The target is a cupin domain-containing protein from Geoalkalibacter.

Target sequence: MAQPYKISAKKVVAQTDDLRVSEMTLAVGEEIPWHMHSLVSDTFYCLEGAARLQTREAPEGRLYRPGDSATLPPGEPHRVSNAGQGVCRVLLIQGIGHYDFLATEPPLTDNEEKPPTDHRRNDP

Starting binder sequence: QSKVIIDEDSSVDLLPVVEALKQFMKDNPNSKKKKFSKSAKRIIKYLIKLAQKRNEDLSDSDMKKLERILKELQ

Structure prediction before any mutation:
């Protein structure tokens, strides 16, 4: 499968049909650009160096050092970047369900707050 | 049945992988489903066996952590 972003390495450590554990290696200046997943949650666990994880609530990002982790639910736009001066290694755990990569734009200010449509997906 | 695939050539430390998986299951809204826990349990069991096969010098403390994690996922 084509990788939608470029980083130094992504290795699948272990996987089943519905859960995947990967090690990602980001060189200085590399990133996984803003995106979200429709079905899977992501758990990031920093192994080496420093990672920055940006979300809508924290658009400047939070620093993650070895041993730090974060879990993102489906539908949460996020960006992961190398925040250090050397190699950054991160474990990524994804599940449960079909993996996708839905590119998103960086979060805007709060003046673009709601799409008025589509509360009808589960229409009571 | 799900295939379990493990990269035996990986140099990643296995204890952080298990701890990260436990955190994932704790924080995931679907972690209470038996299907989800069963899949995670299979990965953890394979990773423990892989660490033993690679003849890594796991401390008694690390082995206790791995055993505790497996029990908590049952």

Every structure and effect on binding described here is computed from a model of the interface, not measured.

## Ser2 and Asp7

In the binder's opening loop, Ser2 grazes the target's Thr16 and Asp17, and Asp7 shares a backbone hydrogen bond with its Val13. Would mutating serine 2 to aspartate and aspartate 7 to glutamate improve the binder?

Probably not; it looks unchanged, so the starting design remains the baseline, the best so far. Asp2 finds no steady partner. Glu7 trades the hydrogen bond for packing against the target's Lys11 and Val12, perhaps an even exchange.

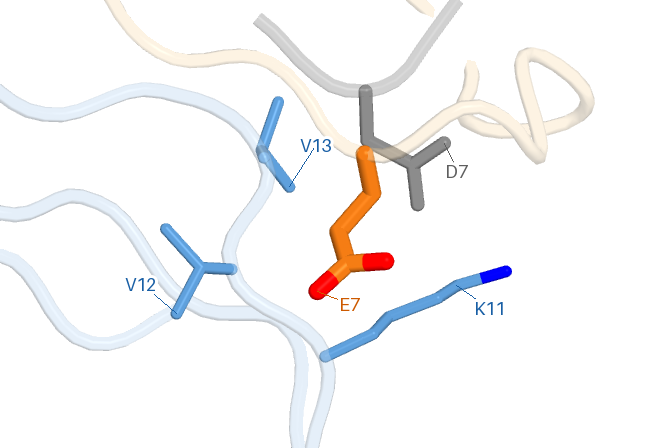
Aspartate 7 to glutamate, with the old side chain gray, the new one orange, and the target's Lys11, Val12 and Val13 blue. Dashes in these pictures mark polar contacts in a single prediction; only those that persist from model to model count as bonds in the text.

## Leu21 and Ser39

Leu21, in the binder's first helix, rests on the target's Ile93, while Ser39, in the second, hydrogen-bonds to its Asp18. Do leucine 21 to tyrosine and serine 39 to tyrosine give the target a stronger predicted partner?

No, a far weaker one, which the model cannot place reliably. Either large ring may crowd the interface.

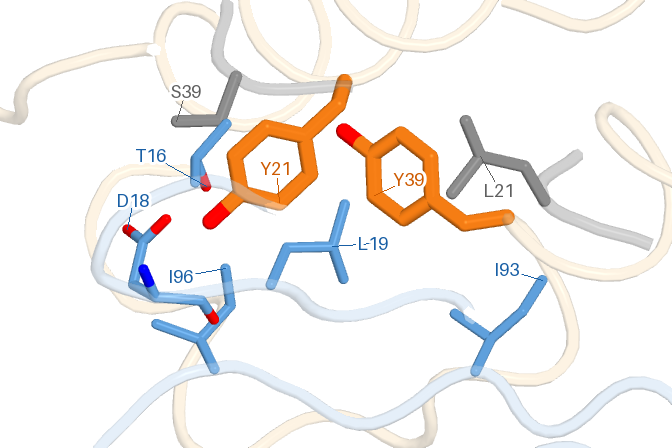
Leucine 21 and serine 39 to tyrosine, overlaid on the earlier pose near the target's Asp18, Leu19 and Ile93.

## Ser11 and Lys33

Neither of the binder's loop residues Ser11 and Lys33 touches the target steadily. If we swap in serine 11 to aspartate and lysine 33 to tyrosine, does the predicted hold change?

Yes, it holds on better, and this candidate becomes the baseline. Asp11 forms a salt bridge with the target's Lys11, while Tyr33 makes no lasting contact. The target's Tyr45 gains the binder's Gln23 and Phe24 as partners but loses its hydrogen bond to Glu19. The new charge pair is a plausible cause, though neither mutation is tested alone.

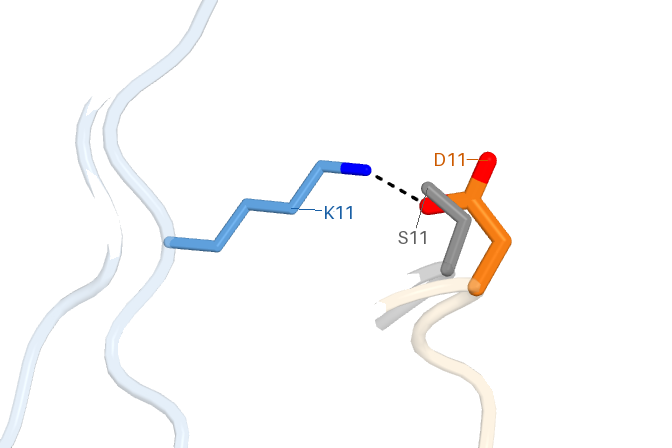
Serine 11 to aspartate beside the target's Lys11, with the old binder overlaid on the new pose.

## Val12 and Ala20

The binder's loop residue Val12 lies against the target's Lys11, Val13 and Glu23, and Ala20, in the first helix, against its Tyr45. With valine 12 to tyrosine and alanine 20 to methionine, is predicted binding tighter or looser?

Much looser, unfortunately. Tyr12 loses the target's Lys11, while Met20 adds packing on its Leu91 and a backbone hydrogen bond to Tyr45. The binder's Leu47 leaves the target's Val13, suggesting that the added bulk disturbs the fit.

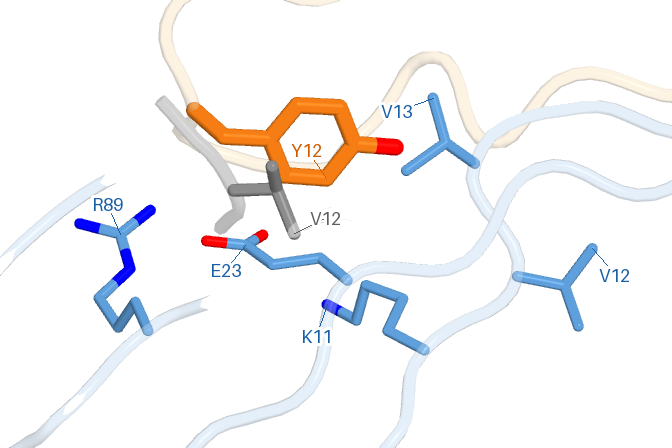
Valine 12 to tyrosine near the target's Lys11, Val13 and Glu23.

## Val17 and Ala40

The binder's Val17, in the first helix, meets the target's Leu91, and Ala40, in the second, brushes its Leu19. Do valine 17 to phenylalanine and alanine 40 to glutamate compromise recognition?

Yes, predicted recognition suffers badly, and no trustworthy pose emerges. A charge beside the target's greasy Leu19 could be costly, as could the larger ring.

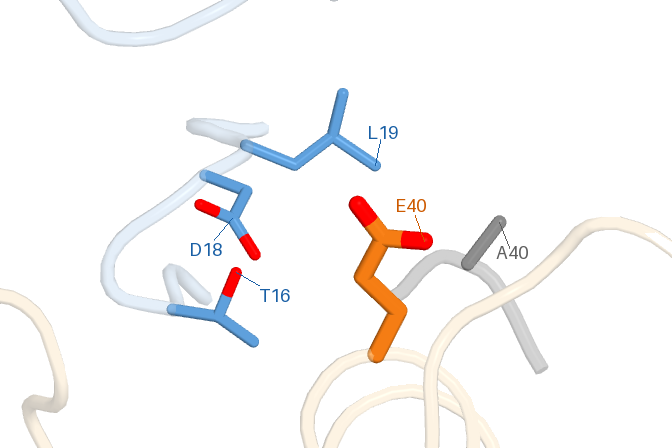
Alanine 40 to glutamate, overlaid on the earlier pose near the target's Thr16, Asp18 and Leu19.

## Ile5 and Asp7

The binder's loop residues Ile5 and Asp7 form backbone hydrogen bonds with the target's Gln15 and Val13, respectively. Would isoleucine 5 to serine and aspartate 7 to tyrosine make the binder better?

Probably not; it looks worse. Both bonds survive, and Tyr7 adds packing on the target's Val12 and Val13, so the contacts do not explain the decline.

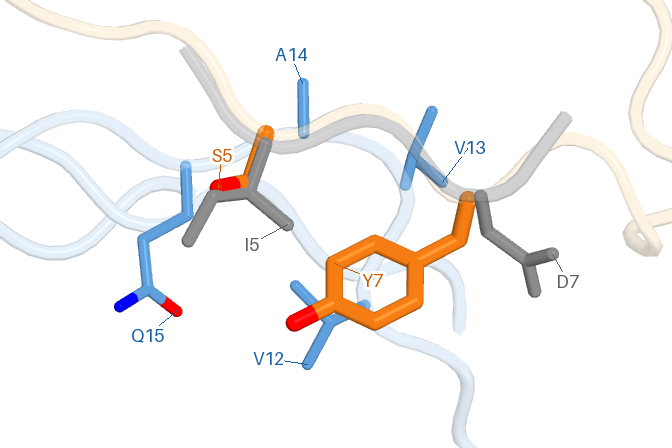
Isoleucine 5 to serine and aspartate 7 to tyrosine along the target's Val12 to Gln15.

## Pro16 and Lys35

Pro16, in the binder's first helix, skims the target's Leu47, and Lys35, in the second, leans on its Asp18. Should we expect a stronger partner from proline 16 to phenylalanine and lysine 35 to arginine?

No, a weaker one. Phe16 packs on the target's Tyr45 and Leu47, and Arg35 forms a salt bridge with its Asp18. However, the binder's Asp27 loses a hydrogen bond to Tyr45, and its own Leu47 leaves the target's Val13. Local gains may come at the expense of the wider fit.

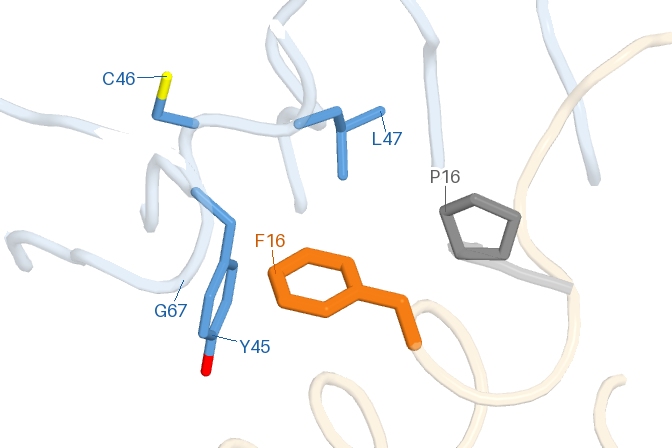
Proline 16 to phenylalanine beside the target's Tyr45 and Leu47.

## Asp11 and Leu21

The binder's Asp11 pairs with the target's Lys11, and its Leu21 covers the target's Ile93. If we introduce aspartate 11 to isoleucine and leucine 21 to glutamate, does the modelled hold change?

Yes, it loses hold badly, leaving no dependable pose. Isoleucine cannot form a salt bridge, and glutamate would bring charge to a hydrophobic patch; either could be responsible.

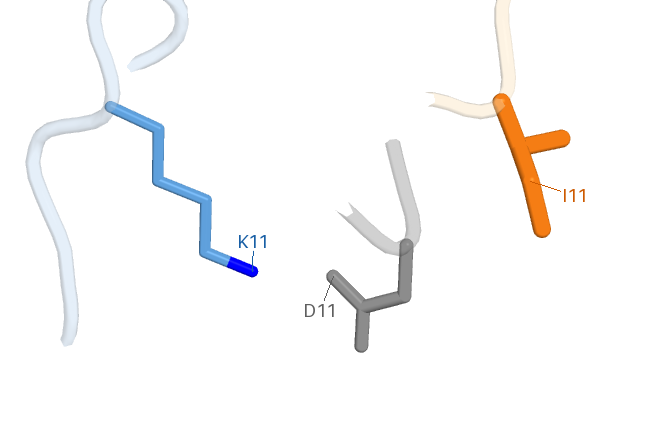
Aspartate 11 to isoleucine, overlaid on the earlier pose beside the target's Lys11.

## Ile5 and Val17

The binder's Ile5 bonds through its backbone to the target's Gln15, and Val17 sits on the target's Leu91. Is a candidate with isoleucine 5 to leucine and valine 17 to phenylalanine predicted to bind more tightly or more loosely?

More loosely. Leu5 keeps the bond, and Phe17 spreads across the target's Val13, Val21 and Leu91. The ring evidently can fit, but it may displace the neighboring loop, since the binder's Asp11 loses its salt bridge.

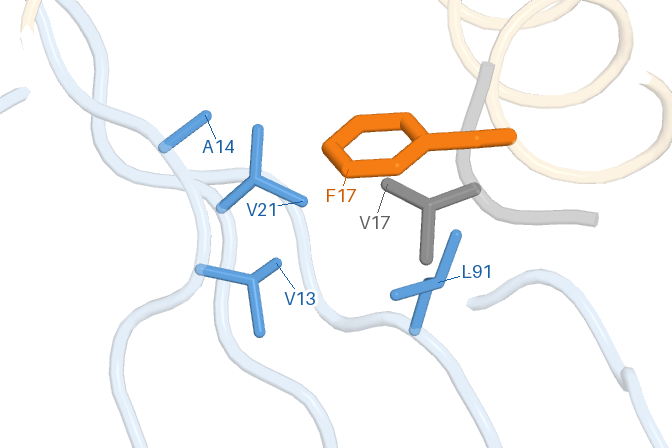
Valine 17 to phenylalanine among the target's Val13, Val21 and Leu91.

## Phe24 and Phe36

Phe24, in the binder's first helix, spans the target's Leu19, Thr43, Tyr45 and Ile93, with a backbone hydrogen bond to Tyr45. Phe36, in the second, touches the target's Leu19 and Gly95. Do phenylalanine 24 to leucine and phenylalanine 36 to methionine compromise recognition?

Yes, severely, according to the prediction. Met36 touches the target's Leu19 and Ile96, but Leu24 retains only Thr43 and Ile93. The binder's Gln23 and Asp27 also let go of Tyr45, suggesting that the ring at 24 organizes this region.

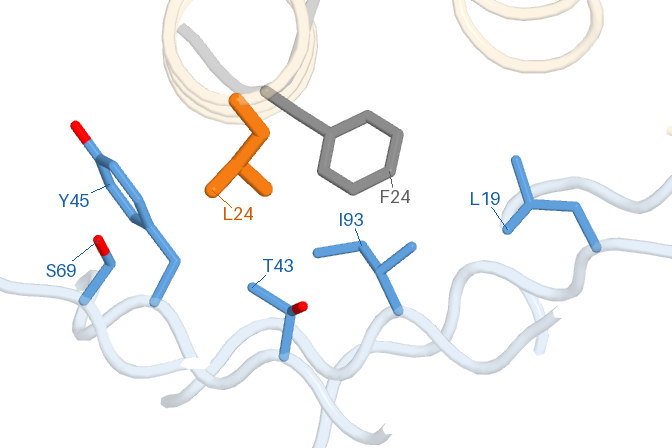
Phenylalanine 24 to leucine among the target's Leu19, Thr43, Tyr45 and Ile93.

## Leu21 and Lys35

The binder's Leu21 contacts the target's Ile93, and its Lys35 the target's Asp18. Would leucine 21 to glutamine and lysine 35 to alanine be an improvement?

Probably not; it looks far worse, with no convincing placement. Tyrosine, glutamate and glutamine at 21 all accompany this result, each alongside another mutation, which suggests that the site prefers a compact, nonpolar side chain.

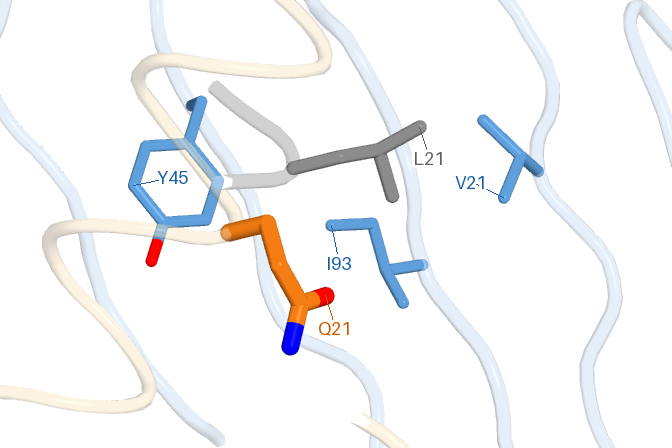
Leucine 21 to glutamine, overlaid on the earlier pose near the target's Val21, Tyr45 and Ile93.

## Val17 and Leu47

The binder's Val17 packs against the target's Leu91, and its second-helix Leu47 against the target's Val13. Do valine 17 to isoleucine and leucine 47 to histidine make a stronger predicted partner?

No, a much weaker one. Ile17 only grazes the target's Val13 and Leu91, and His47 its Val13 and Ala14. The binder's Asp7 replaces Asp11 in the salt bridge to Lys11. Poorer hydrophobic packing seems a likely cause.

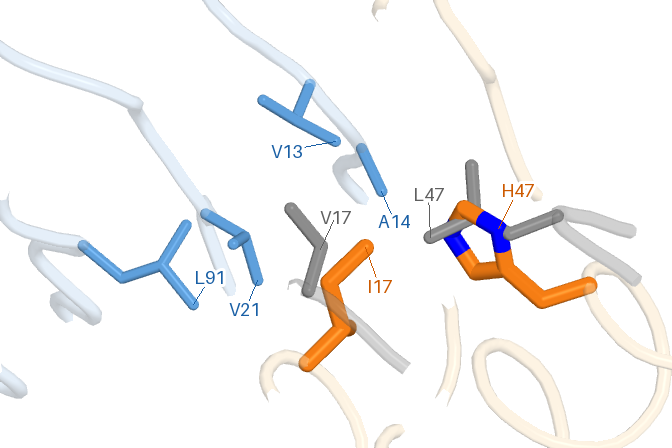
Valine 17 to isoleucine and leucine 47 to histidine near the target's Val13, Ala14 and Leu91.

## Ile6 and Asn28

In the binder's loops, Ile6 rests on the target's Ala14, and Asn28 has no steady partner. With isoleucine 6 to valine and asparagine 28 to histidine, is the predicted hold any different?

Yes, it holds on better, and both mutations enter the baseline. Val6 lightly touches the target's Val13 and Ala14, while His28 packs on its Thr43. The ring may usefully extend the interface, though the smaller valine could also contribute.

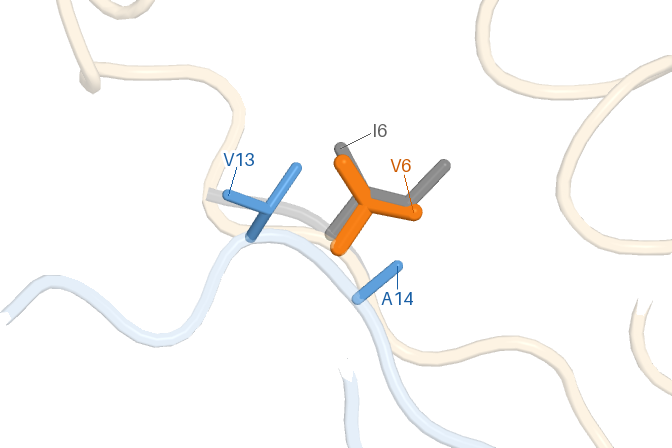
Isoleucine 6 to valine beside the target's Val13 and Ala14.

## Phe36 and Ser37

In the binder's second helix, Phe36 now covers the target's Leu19, Gly95 and Ile96, while Ser37 makes no lasting contact. Do phenylalanine 36 to glutamine and serine 37 to valine tighten or loosen predicted binding?

Neither; it binds about as well, and the baseline stands. Gln36 keeps only the target's Leu19, and Val37 has no steady partner. The ring at 36 appears dispensable.

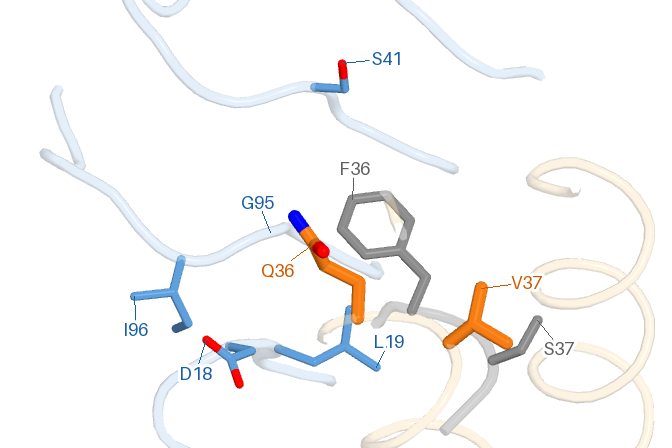
Phenylalanine 36 to glutamine and serine 37 to valine near the target's Leu19, Gly95 and Ile96.

## Ala20 and Phe24

The binder's Ala20 and Phe24 both meet the target's Tyr45, with Phe24 also reaching Leu19, Thr43 and Ile93. Do alanine 20 to valine and phenylalanine 24 to methionine compromise recognition?

Yes, predicted recognition declines. Val20 adds the target's Leu91 and Ile93, but Met24 keeps just Thr43 and Ile93. As with leucine at 24, the binder's Gln23 and Asp27 lose Tyr45, strengthening the case for the aromatic ring.

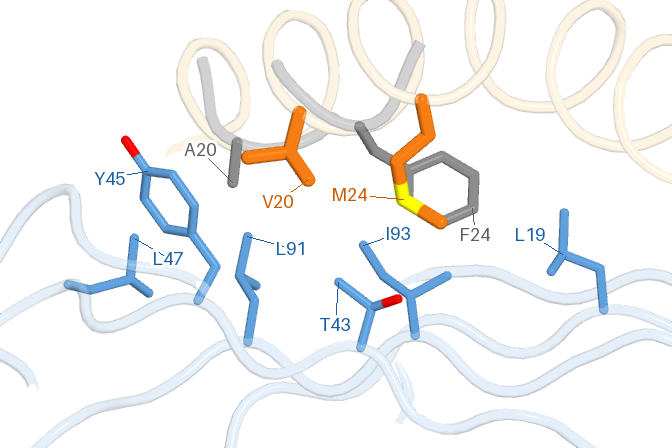
Alanine 20 to valine and phenylalanine 24 to methionine near the target's Thr43, Tyr45, Leu91 and Ile93.

## Phe36 and Leu47

The binder's Phe36 lies on the target's Leu19, Gly95 and Ile96, and its Leu47 on the target's Val13. Would phenylalanine 36 to tyrosine and leucine 47 to isoleucine help?

Probably not; it looks worse. Tyr36 exchanges the target's Ile96 for Asp18, and Ile47 loses steady contact. Isoleucine's branching may suit this helix poorly, but the lost contact alone is an incomplete explanation: the glutamine 36 candidate also loses it, without a penalty.

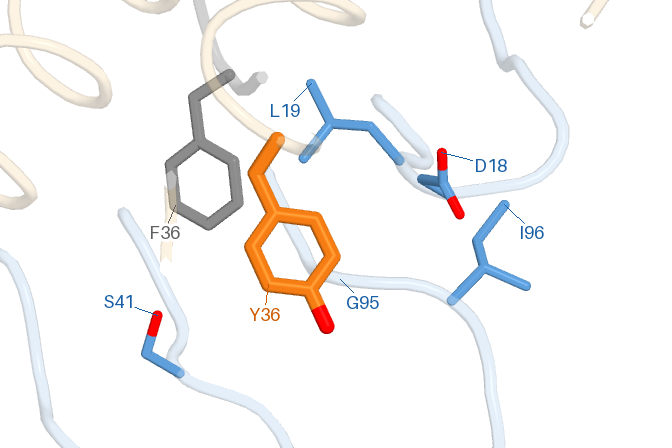
Phenylalanine 36 to tyrosine near the target's Asp18, Leu19, Gly95 and Ile96.

## Val6 and Val17

The binder's Val6 brushes the target's Val13 and Ala14, and its Val17 meets the target's Leu91. Can we expect a stronger partner from valine 6 to glutamate and valine 17 to asparagine?

No, a far weaker one, which the model cannot position with confidence. Both mutations put polar groups by nonpolar surface, probably giving up water for little in return.

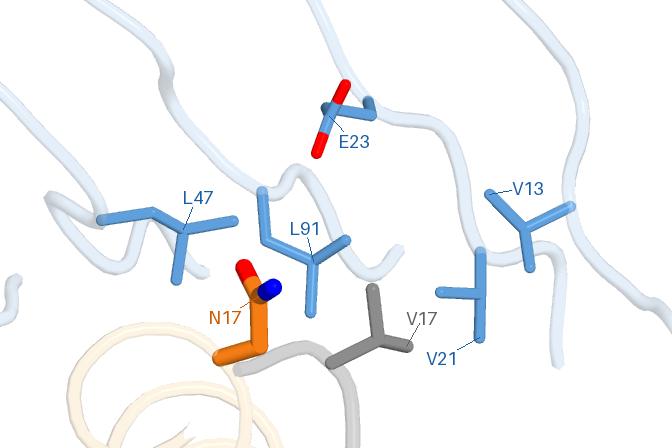
Valine 17 to asparagine, overlaid on the earlier pose near the target's Val13, Val21 and Leu91.

## Ile5 and Phe36

The binder's Ile5 has its backbone bond to the target's Gln15, and Phe36 packs on the target's Leu19, Gly95 and Ile96. If we swap in isoleucine 5 to lysine and phenylalanine 36 to glutamine, does the predicted hold change?

Not really; it is about the same, so neither is kept. Lys5 preserves the bond, which needs no particular side chain. Gln36 again retains only Leu19, and the binder's His28 gains a hydrogen bond to the target's Thr71, possibly offsetting lost contacts.

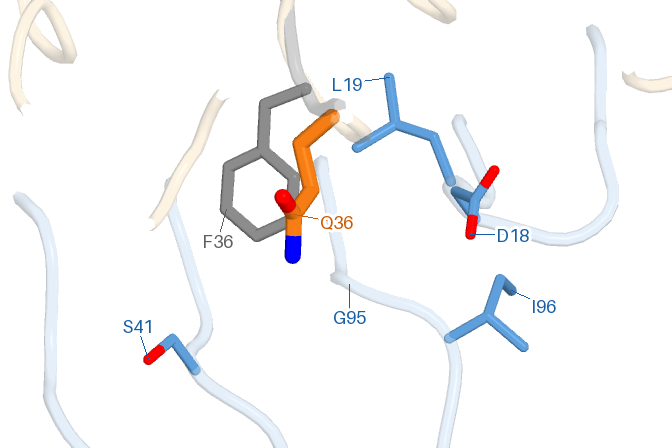
Phenylalanine 36 to glutamine beside the target's Leu19, Gly95 and Ile96.

## Leu15 and Phe36

Leu15, in the binder's first helix, has no steady target contact, while Phe36 touches the target's Leu19, Gly95 and Ile96. With leucine 15 to valine and phenylalanine 36 to glutamate, is predicted binding tighter or looser?

Tighter, and this candidate becomes the baseline. Val15 still has no steady partner, and Glu36 touches only the target's Leu19. The contacts do not account for the gain, and neither mutation can be credited alone.

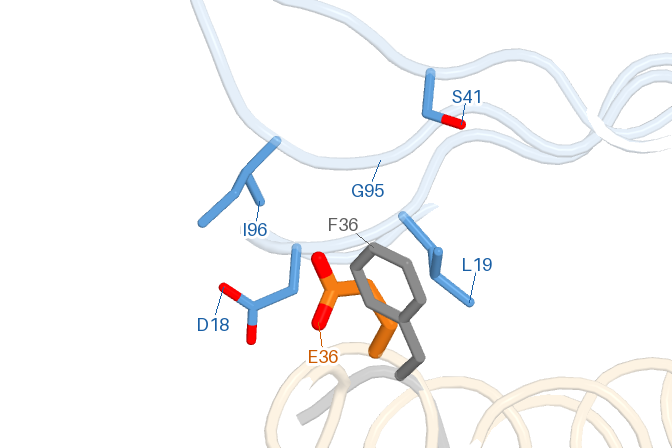
Phenylalanine 36 to glutamate near the target's Asp18, Leu19, Gly95 and Ile96.

## What the predictions favor

The best design carries Val6, Asp11, Val15, His28, Tyr33 and Glu36. It has a confidently modelled interface and is predicted to bind far better than the starting binder.

Final binder sequence: QSKVIVDEDSDVDLVPVVEALKQFMKDHPNSKYKKESKSAKRIIKYLIKLAQKRNEDLSDSDMKKLERILKELQ

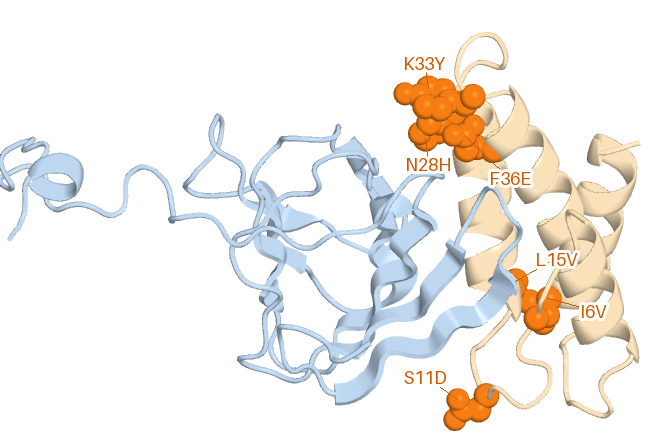
The final complex, with the target pale blue, the binder pale orange, and side chains that differ from the start as orange spheres.

The predictions favor an opening loop whose backbone pairs with the target's Gln15 and Val13 through binder positions 5 and 7, with a nonpolar residue at 6 and an aspartate at 11 facing the target's Lys11.

In the binder's first helix, they favor Val17 on the target's Leu91, Leu21 on its Ile93, and the Phe24 ring across its Leu19, Thr43, Tyr45 and Ile93. The binder's small Ala20 and polar Gln23 and Asp27 also gather around Tyr45. In the second helix, Ser39 hydrogen-bonds to the target's Thr16 and Asp18, while Ile43 and Leu47 cover its Ala14, Leu19 and Val13. Position 36 can be polar or acidic.

Since the mutations come in pairs, these preferences are inferences. They argue against polar groups at binder positions 17 and 21, extra bulk at 12, 17, 20 and 21, replacing Leu47, and giving up the ring at 24.